The target is a bacterial four helix bundle protein.

Its sequence: MTDAEDLRGRTKAFALRVIVMYSALSRRDPAQVLGRQVLRSATSVGANYREAQRGRSKAEFIAKIGDCLKELDETAYWLALLEEAAIVPAAKLVALRDECNQLLAIFTAISKKAKG

The starting binder, a nanobody: QVQLQESGGGLVQAGGSLRLSCAASGTIYRINVMGWYRQAPGKERELVASISSGGLTFYADSVKGRFTISRDNAKNTVYLQMNSLKPEDTAVYYCAVLEGDLDTFTDVYRYWGQGTQVTVSS

The predicted pose of the binder on its target:
């Protein structure tokens, strides 16, 4: 399994974990509003990564990797809000927040390498 | 373990409607999320809509306002009502079920149907 295939699978798995977390949230605001935000951003990471791999230039690849980083930063922020607003207990979010941070580090390294 | 059977696909003119259904069977412990994905030729499979056991829904932006997901928990069946269909909706539609850990959201198990073709002619 190549590193690229590993990361495609890993970002998909991350998205599915966020979907399961979303399914357990209250249907009332603010849980609903914050949940939809984190769901959108988390699922976009893998989608943007797959677009980066289909890019036809170095500049296109770098731009799409930047989109992945943007969505991961946003995801980290929404997860922090869910915890800090006491919507989801911190113990339940530890693994998701850790994976989000690991993905941030990975995509940061990919971005730096691609820029030269 | 979990087996999924889709029905309701077919050929329809732009602006038309279709209703997909998917029944889950086999060894079922707990189904957290049921949903629909689609894959057009040359593209990646994408999430279209999902619904939790408690009725919480999600829709991709491209289908909001046109598609409606619902489920019958007693029958372990999920439905996708697709209205105002566009040629861009042409794809194989896959039913998916997620069983996942609610304590830390670490383990997620996903089951897929065989897919049903939806073709929207202009």
């Amino acid at each position: 399994m190549t590193d690229a295939e590993d990361l495609r699978g890993r970002t998909k798995a991350f998205a599915l974990r966020v979907i399961v977390m979303y399914s357990a949230l209250s249907r009332r605001d603010p849980a609903q509003v914050l949940g939809r935000q984190v769901l959108r951003s988390a699922t976009s990471v893998g989608a943007n990564y797959r677009e980066a791999q289909r890019g036809r230039s170095k500049a296109e690849f770098i731009a799409k990797i930047g989109d992945c980083l943007k969505e991961l930063d946003e995801t980290a922020y929404w997860l922090a809000l869910l915890e800090e607003a006491a919507i989801v207990p911190a113990a339940k979010l530890v693994a998701l927040r850790d994976e989000c941070n690991q993905l941030l580090a990975i995509f940061t390294a990919i971005s730096k390498k691609a820029k030269g | 373990q979990v087996q999924l059977q889709e029905s309701g696909g077919g050929l329809v003119q732009a602006g038309g409607s279709l209703r997909l259904s998917c029944a889950a069977s086999g060894t079922i412990y707990r189904i957290n999320v049921m949903g629909w994905y689609r894959q057009a030729p040359g593209k990646e499979r994408e999430l279209v809509a999902s619904i939790s056991s408690g009725g919480l829904t999600f829709y991709a932006d491209s289908v909001k306002g046109r598609f409606t997901i619902s489920r019958d928990n007693a029958k372990n069946t999920v439905y996708l009502q697709m209205n105002s269909l566009k040629p861009e909706d042409t794809a194989v539609y896959y039913c998916a079920v997620l069983e996942g850990d609610l304590d830390t959201f670490t383990d997620v198990y996903r089951y897929w149907g065989q897919g049903t073709q939806v073709t929207v002619s202009s």

Every structure and every verdict on binding here comes from a computed prediction of the interface, not from measurement.

We begin with T57→M in the binder's CDR2 and T106→W in its CDR3, numbering sequentially along the chain. The predicted outcome is a loss of binding. Neither this mutant nor the starting nanobody can be placed reliably on the target, so contacts cannot tell us why. The start remains our working design.

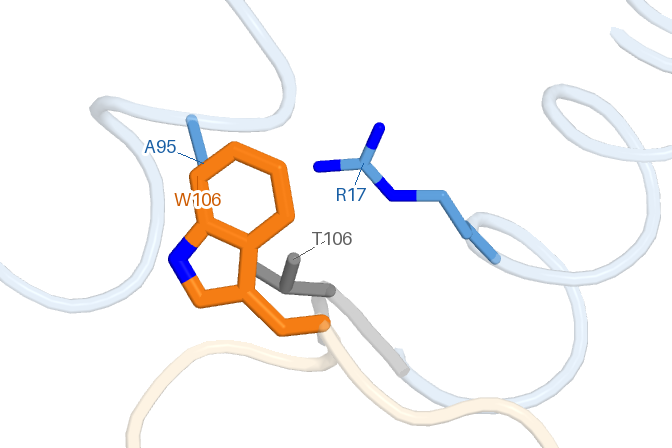
T106→W near target R17 and A95, with the old side chain in gray, the new one in orange and target residues in blue. Each close-up shows one of several predicted models, with close polar atoms joined by dashes; some don't hold up in repeat predictions, and the text doesn't count them.

Next come G55→S in CDR2 and L98→M in CDR3, which together decrease the predicted affinity. Again we have no trustworthy complex to inspect, and we keep neither substitution.

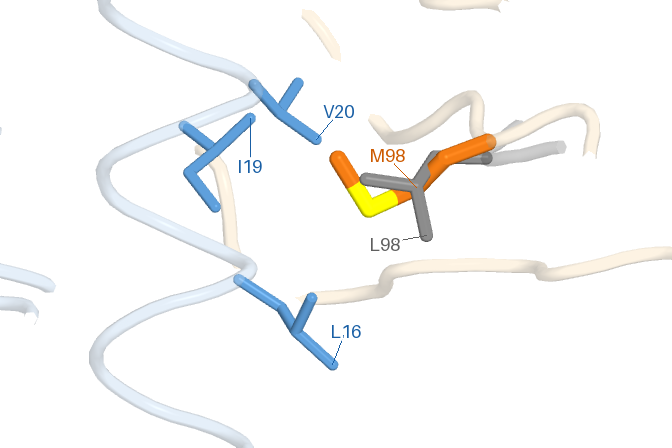
L98→M with target L16, I19 and V20.

Now take N32→S in CDR1 with G54→N in CDR2. The complex is predicted to be far tighter than with the working design, and a well-defined binding mode appears. Binder S32 rests against target V20. Binder N54 lies against target S23 and R27, hydrogen-bonds to the backbone of L25, and uses its own backbone to bond to R27. An amide suits such a loop, where backbone groups are often free to pair, although we cannot divide the credit between the two substitutions. This mutant becomes the working design.

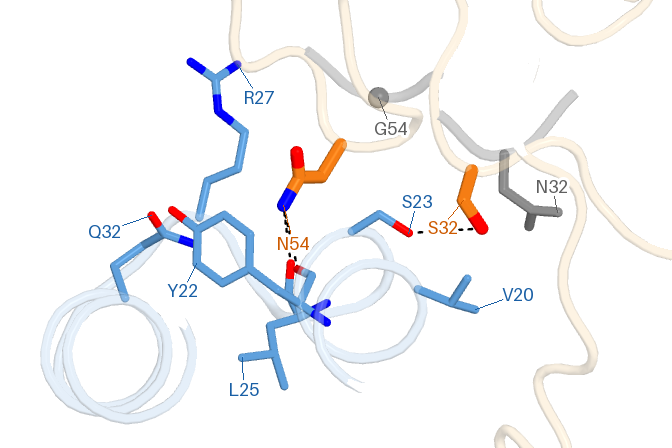
N32→S and G54→N with target V20, S23, L25 and R27.

We compare L102→D, in CDR3, with that new working design, and its computed binding is about the same. Leucine and aspartate both hydrogen-bond to target K92 through their backbone, which may be why the side chain matters little. Binder L56 also picks up a contact with target Q32, to no evident benefit. We stay with leucine.

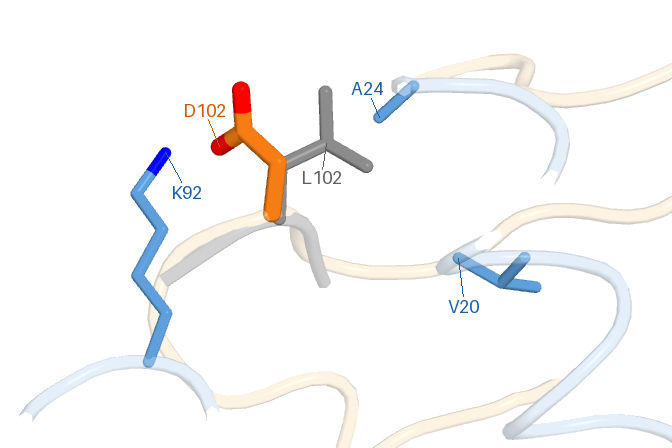
L102→D with target V20, A24 and K92.

L98→I and V108→F, both in CDR3, leave us with a much weaker predicted binder. In the working design, L98 sits on target L16, I19 and V20, and V108 on L16, R17 and V20, a largely hydrophobic stretch of helix. The mutant has no reliable placement. Both new residues are still hydrophobic, so I would suspect shape: different branching at one position, extra bulk at the other, or both.

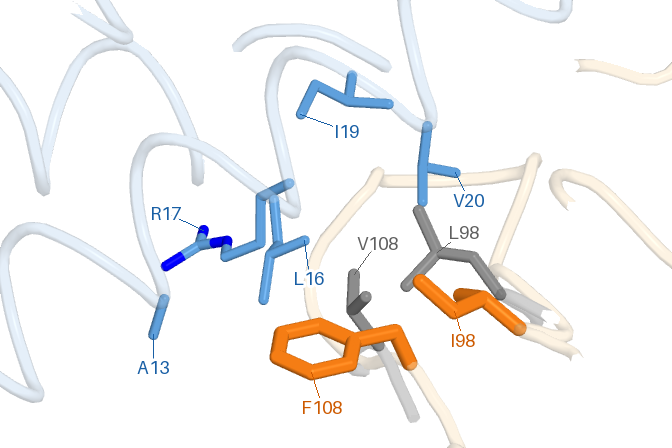
L98→I and V108→F with target L16, R17, I19 and V20.

For N54→G with L56→N, in CDR2, the prediction is a large step back. Glycine removes the amide that reached the backbone of target L25, while asparagine replaces a leucine that leaned on target Y22 and R27. The binding mode becomes uncertain, and either substitution could be responsible.

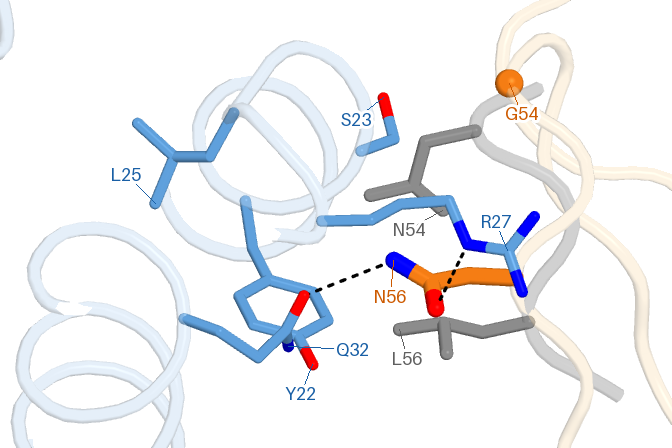
N54→G and L56→N with target Y22, S23, L25 and R27.

The outcome of S32→K in CDR1 with V108→A in CDR3 is a large loss of predicted binding. Both original residues touch target V20, and the mutant no longer settles convincingly. Lysine may be too long for the serine's space, and alanine may cover too little of the helix. The working design stands.

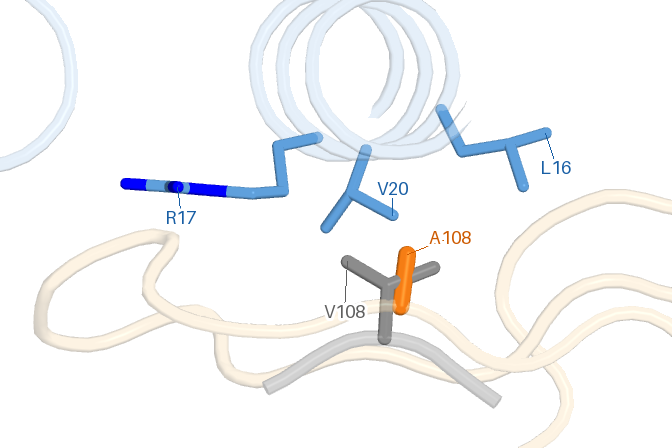
V108→A with target L16, R17 and V20.

Combining G55→K in CDR2 with T106→V in CDR3 sharply decreases the modelled affinity. Binder G55 only grazes target R27, and T106 only grazes R17 and A95, so these contacts hardly explain why the complex loses its definition. A lysine beside R27 could be repelled, but the pair does not isolate that effect.

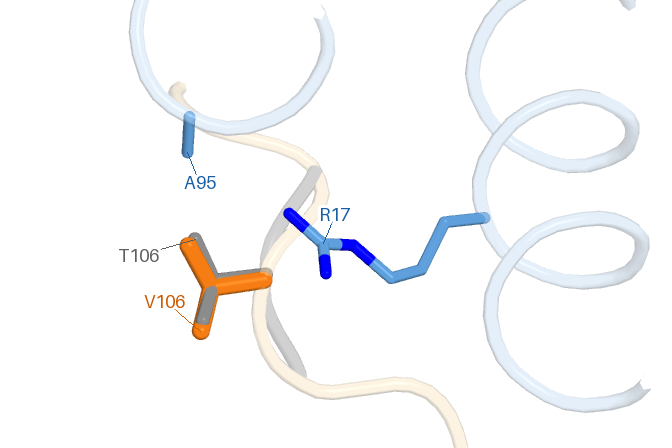
T106→V with target R17 and A95.

With G100→L alone, in CDR3, the complex is expected to be far looser. The glycine makes just a glancing contact with target V20, yet the leucine mutant cannot be positioned with confidence. Perhaps there is no room for a large side chain, or perhaps the loop needs a backbone shape that glycine allows.

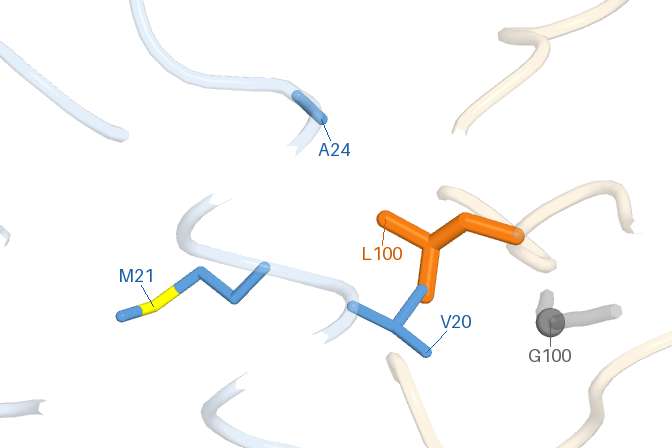
G100→L with target V20, M21 and A24.

The next mutant pairs G100→L with T106→S, also in CDR3, and its predicted binding is far worse than the working design's. The light contacts of both original residues give way to an uncertain complex. G100→L was enough to do that alone, so we learn only that serine at 106 does not rescue it.

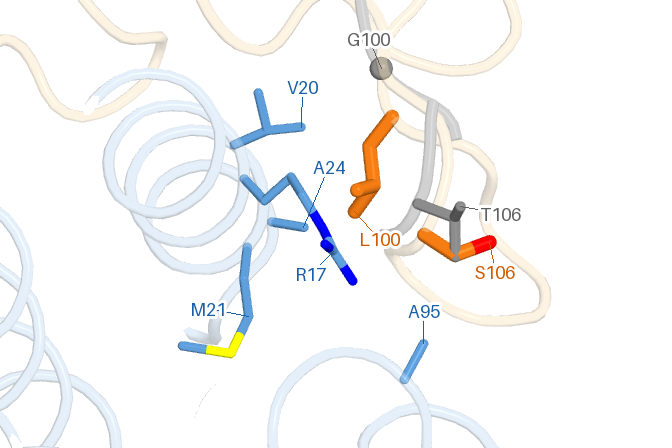
G100→L and T106→S with target R17, V20, A24 and A95.

N54→D, in CDR2, makes the nanobody a far weaker binder in the prediction. Asparagine fitted against target S23 and R27 and bonded to the backbone of L25; with aspartate, no dependable arrangement emerges. You might have expected an acid to do well near an arginine. But asparagine can donate a hydrogen bond to a backbone carbonyl, and charged aspartate, though nearly the same shape, cannot. That is the likely difference, and we keep N54.

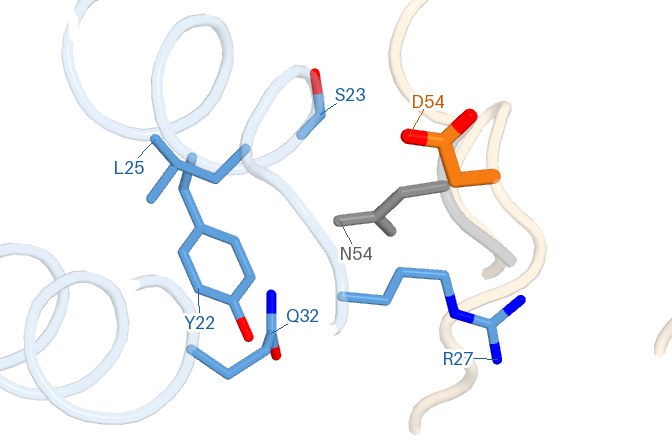
N54→D with target Y22, S23, L25 and R27.

For L56→D in CDR2 with L102→D in CDR3, the prediction is an improvement. Where leucine 56 simply lay against target Y22 and R27, aspartate keeps touching Y22, hydrogen-bonds to it, and forms a salt bridge with target R36. Binder position 102 retains its backbone bond to target K92, while binder N54 loses its backbone bond to R27. Since L102→D alone changed little, the gain probably comes from D56. Both substitutions enter the working design.

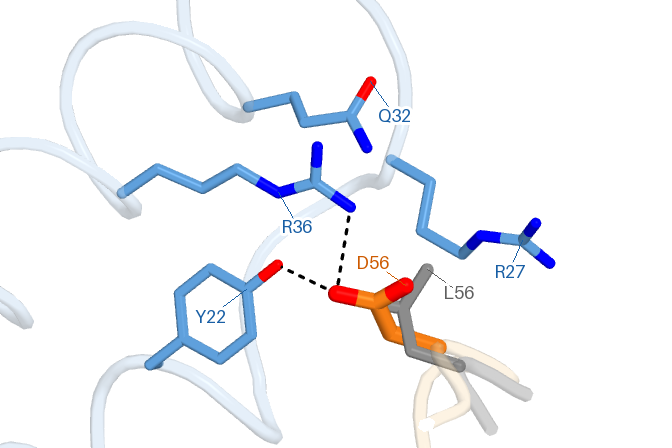
L56→D with target Y22, R27 and R36.

The computed outcome of D56→V in CDR2 with D103→E in CDR3 is a loss of binding. Valine still touches target Y22 but offers neither the hydrogen bond nor the salt bridge, and the return of binder N54's backbone bond to R27 does not compensate. Either acid at 103 merely brushes target A91 and K92, so position 56 is the likelier cause.

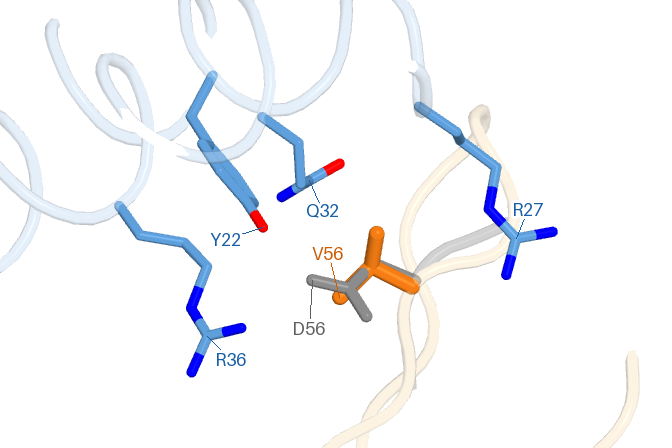
D56→V with target Y22, R27 and R36.

In CDR1, S32→L greatly decreases the expected affinity. The serine nestles against target V20, with its backbone hydrogen-bonded to target S23, whereas the leucine mutant finds no convincing placement. Asparagine and lysine here also belonged to poorly defined complexes, which suggests that this position needs a small residue.

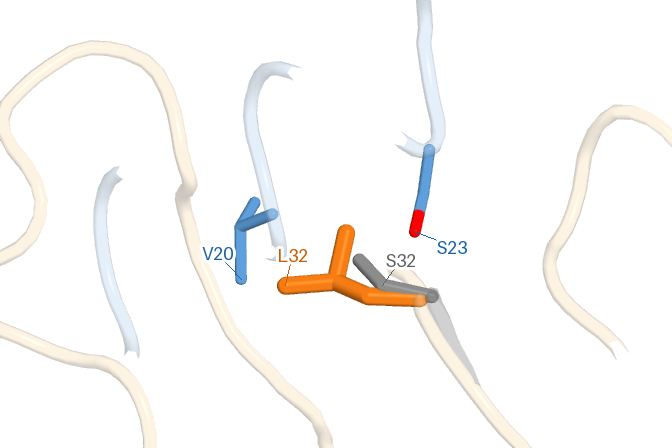
S32→L, overlaid on the earlier design's pose, with target V20 and S23.

With S52→T and D56→G, both in CDR2, the complex is predicted to be looser. Threonine touches target S23 just as serine did. Glycine, however, gives up the bonds to target Y22 and R36 and keeps only a faint contact with R27. That again points toward position 56, although threonine's own effect is unknown. We keep neither.

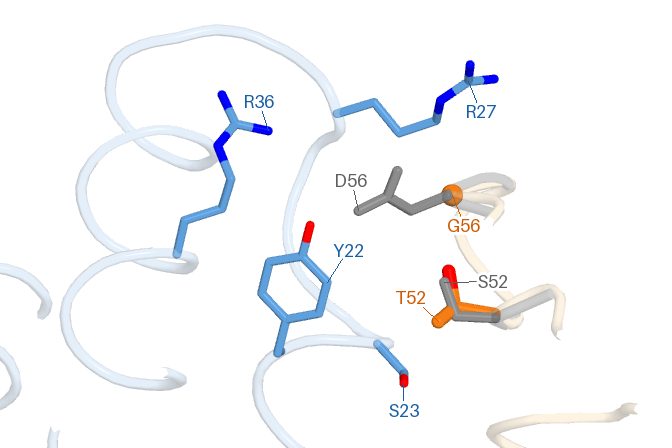
S52→T and D56→G with target Y22, S23, R27 and R36.

Now we set S52→V alone against the working design, and its predicted binding is better. Valine keeps the contact with target S23 and reaches Y22 as well, plausibly because a nonpolar branch suits the aromatic ring. Its neighbors adjust too: binder F58 meets Y22, S32 gains a hydrogen bond to S23, and the backbone of G55 bonds to target R27. A backbone-to-backbone bond between binder N54 and S23 is lost. We carry V52 forward.

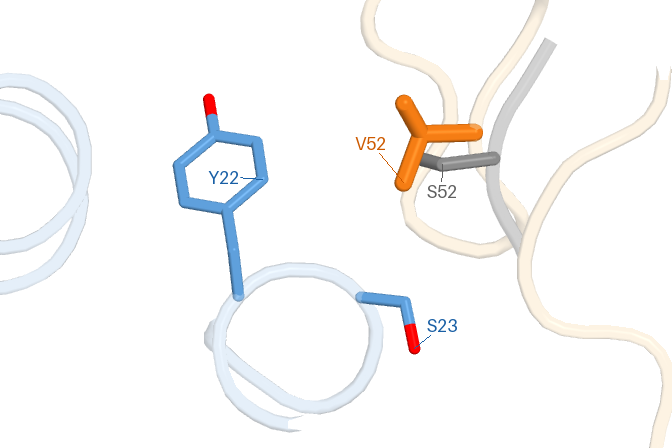
S52→V with target Y22 and S23.

F105→Q, in CDR3, leaves a much weaker binder by computation. The phenylalanine lies among target V20, M21, A24, K92 and L96, bridging two helices, while its backbone bonds to R17. With glutamine, the binding mode is no longer clear. A flexible polar side chain presumably cannot replace a broad ring on that mostly nonpolar surface, so F105 stays.

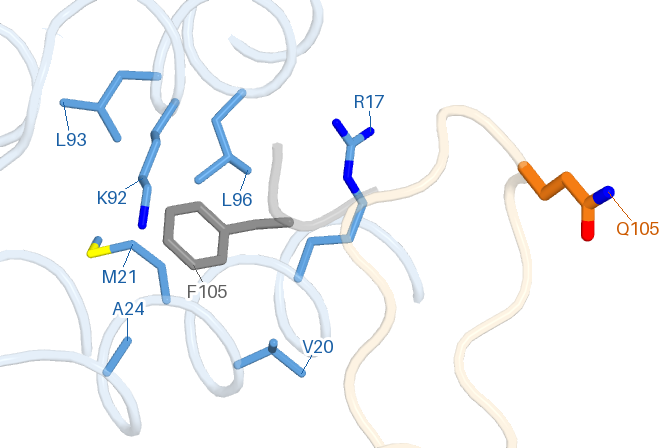
F105→Q, overlaid on the earlier design's pose, with target V20, M21, A24, K92 and L96.

For V52→N with N54→Y, in CDR2, the prediction is a large regression. Asparagine 52 loses target Y22 and scarcely reaches S23. Tyrosine 54 leans on R27 but lacks the old hydrogen bonds to the target backbone at Y22 and L25. The disturbance spreads: binder S32 loses its contact with V20 and its bond to S23, and binder S53 its bond to the S23 backbone, although binder I31 now touches target A24. We cannot assign the loss to one substitution, and we keep neither.

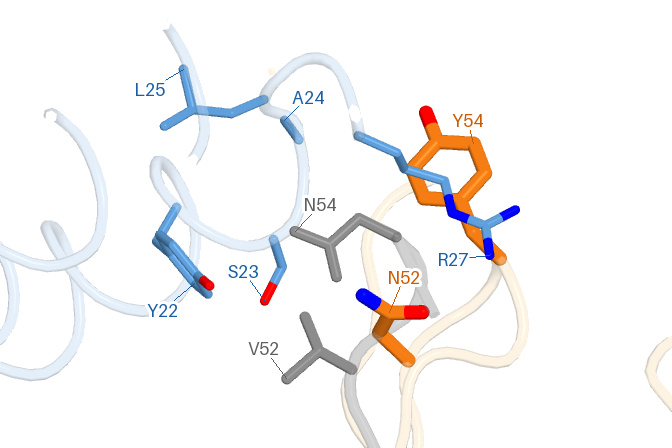
V52→N and N54→Y with target Y22, S23, L25 and R27.

The best design overall therefore carries N32→S, S52→V, G54→N, L56→D and L102→D. It has a confidently modelled interface and is predicted to bind far better than the start.

Its sequence: QVQLQESGGGLVQAGGSLRLSCAASGTIYRISVMGWYRQAPGKERELVASIVSNGDTFYADSVKGRFTISRDNAKNTVYLQMNSLKPEDTAVYYCAVLEGDDDTFTDVYRYWGQGTQVTVSS

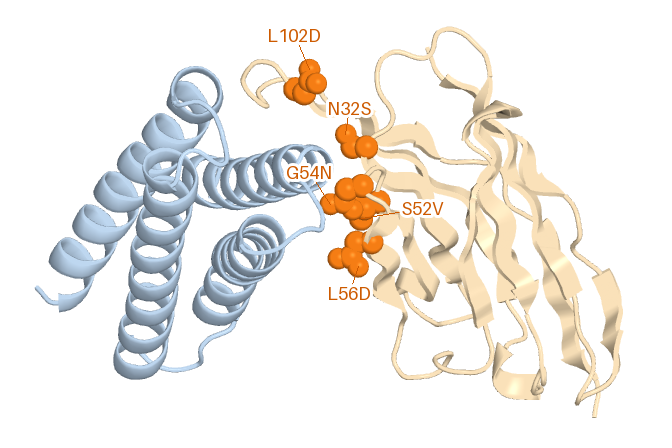
The whole final complex, with the target in pale blue, the binder in pale orange and side chains that differ from the start as orange spheres.

So what does this target want from a binder? On the hydrophobic helical surface around target L16, V20 and M21, the predictions favor well-fitted nonpolar side chains from CDR3. The clearest case is the aromatic ring of F105; L98 and V108 also cover this surface, though they were only changed in pairs. Small residues are favored nearby, with serine at binder position 32 and glycine at 100, while 102 contacts through its backbone and accepts either leucine or aspartate.

Around target Y22, S23 and the following loop, the predictions favor precise pairing from CDR2: a compact nonpolar valine at 52, an asparagine at 54 to donate hydrogen bonds to the target backbone, and an aspartate at 56 to engage Y22 and R36. They argue against bulk at binder positions 32 and 100, against trading the ring at 105 for a polar chain, and against giving up the amide at 54 or the acid at 56.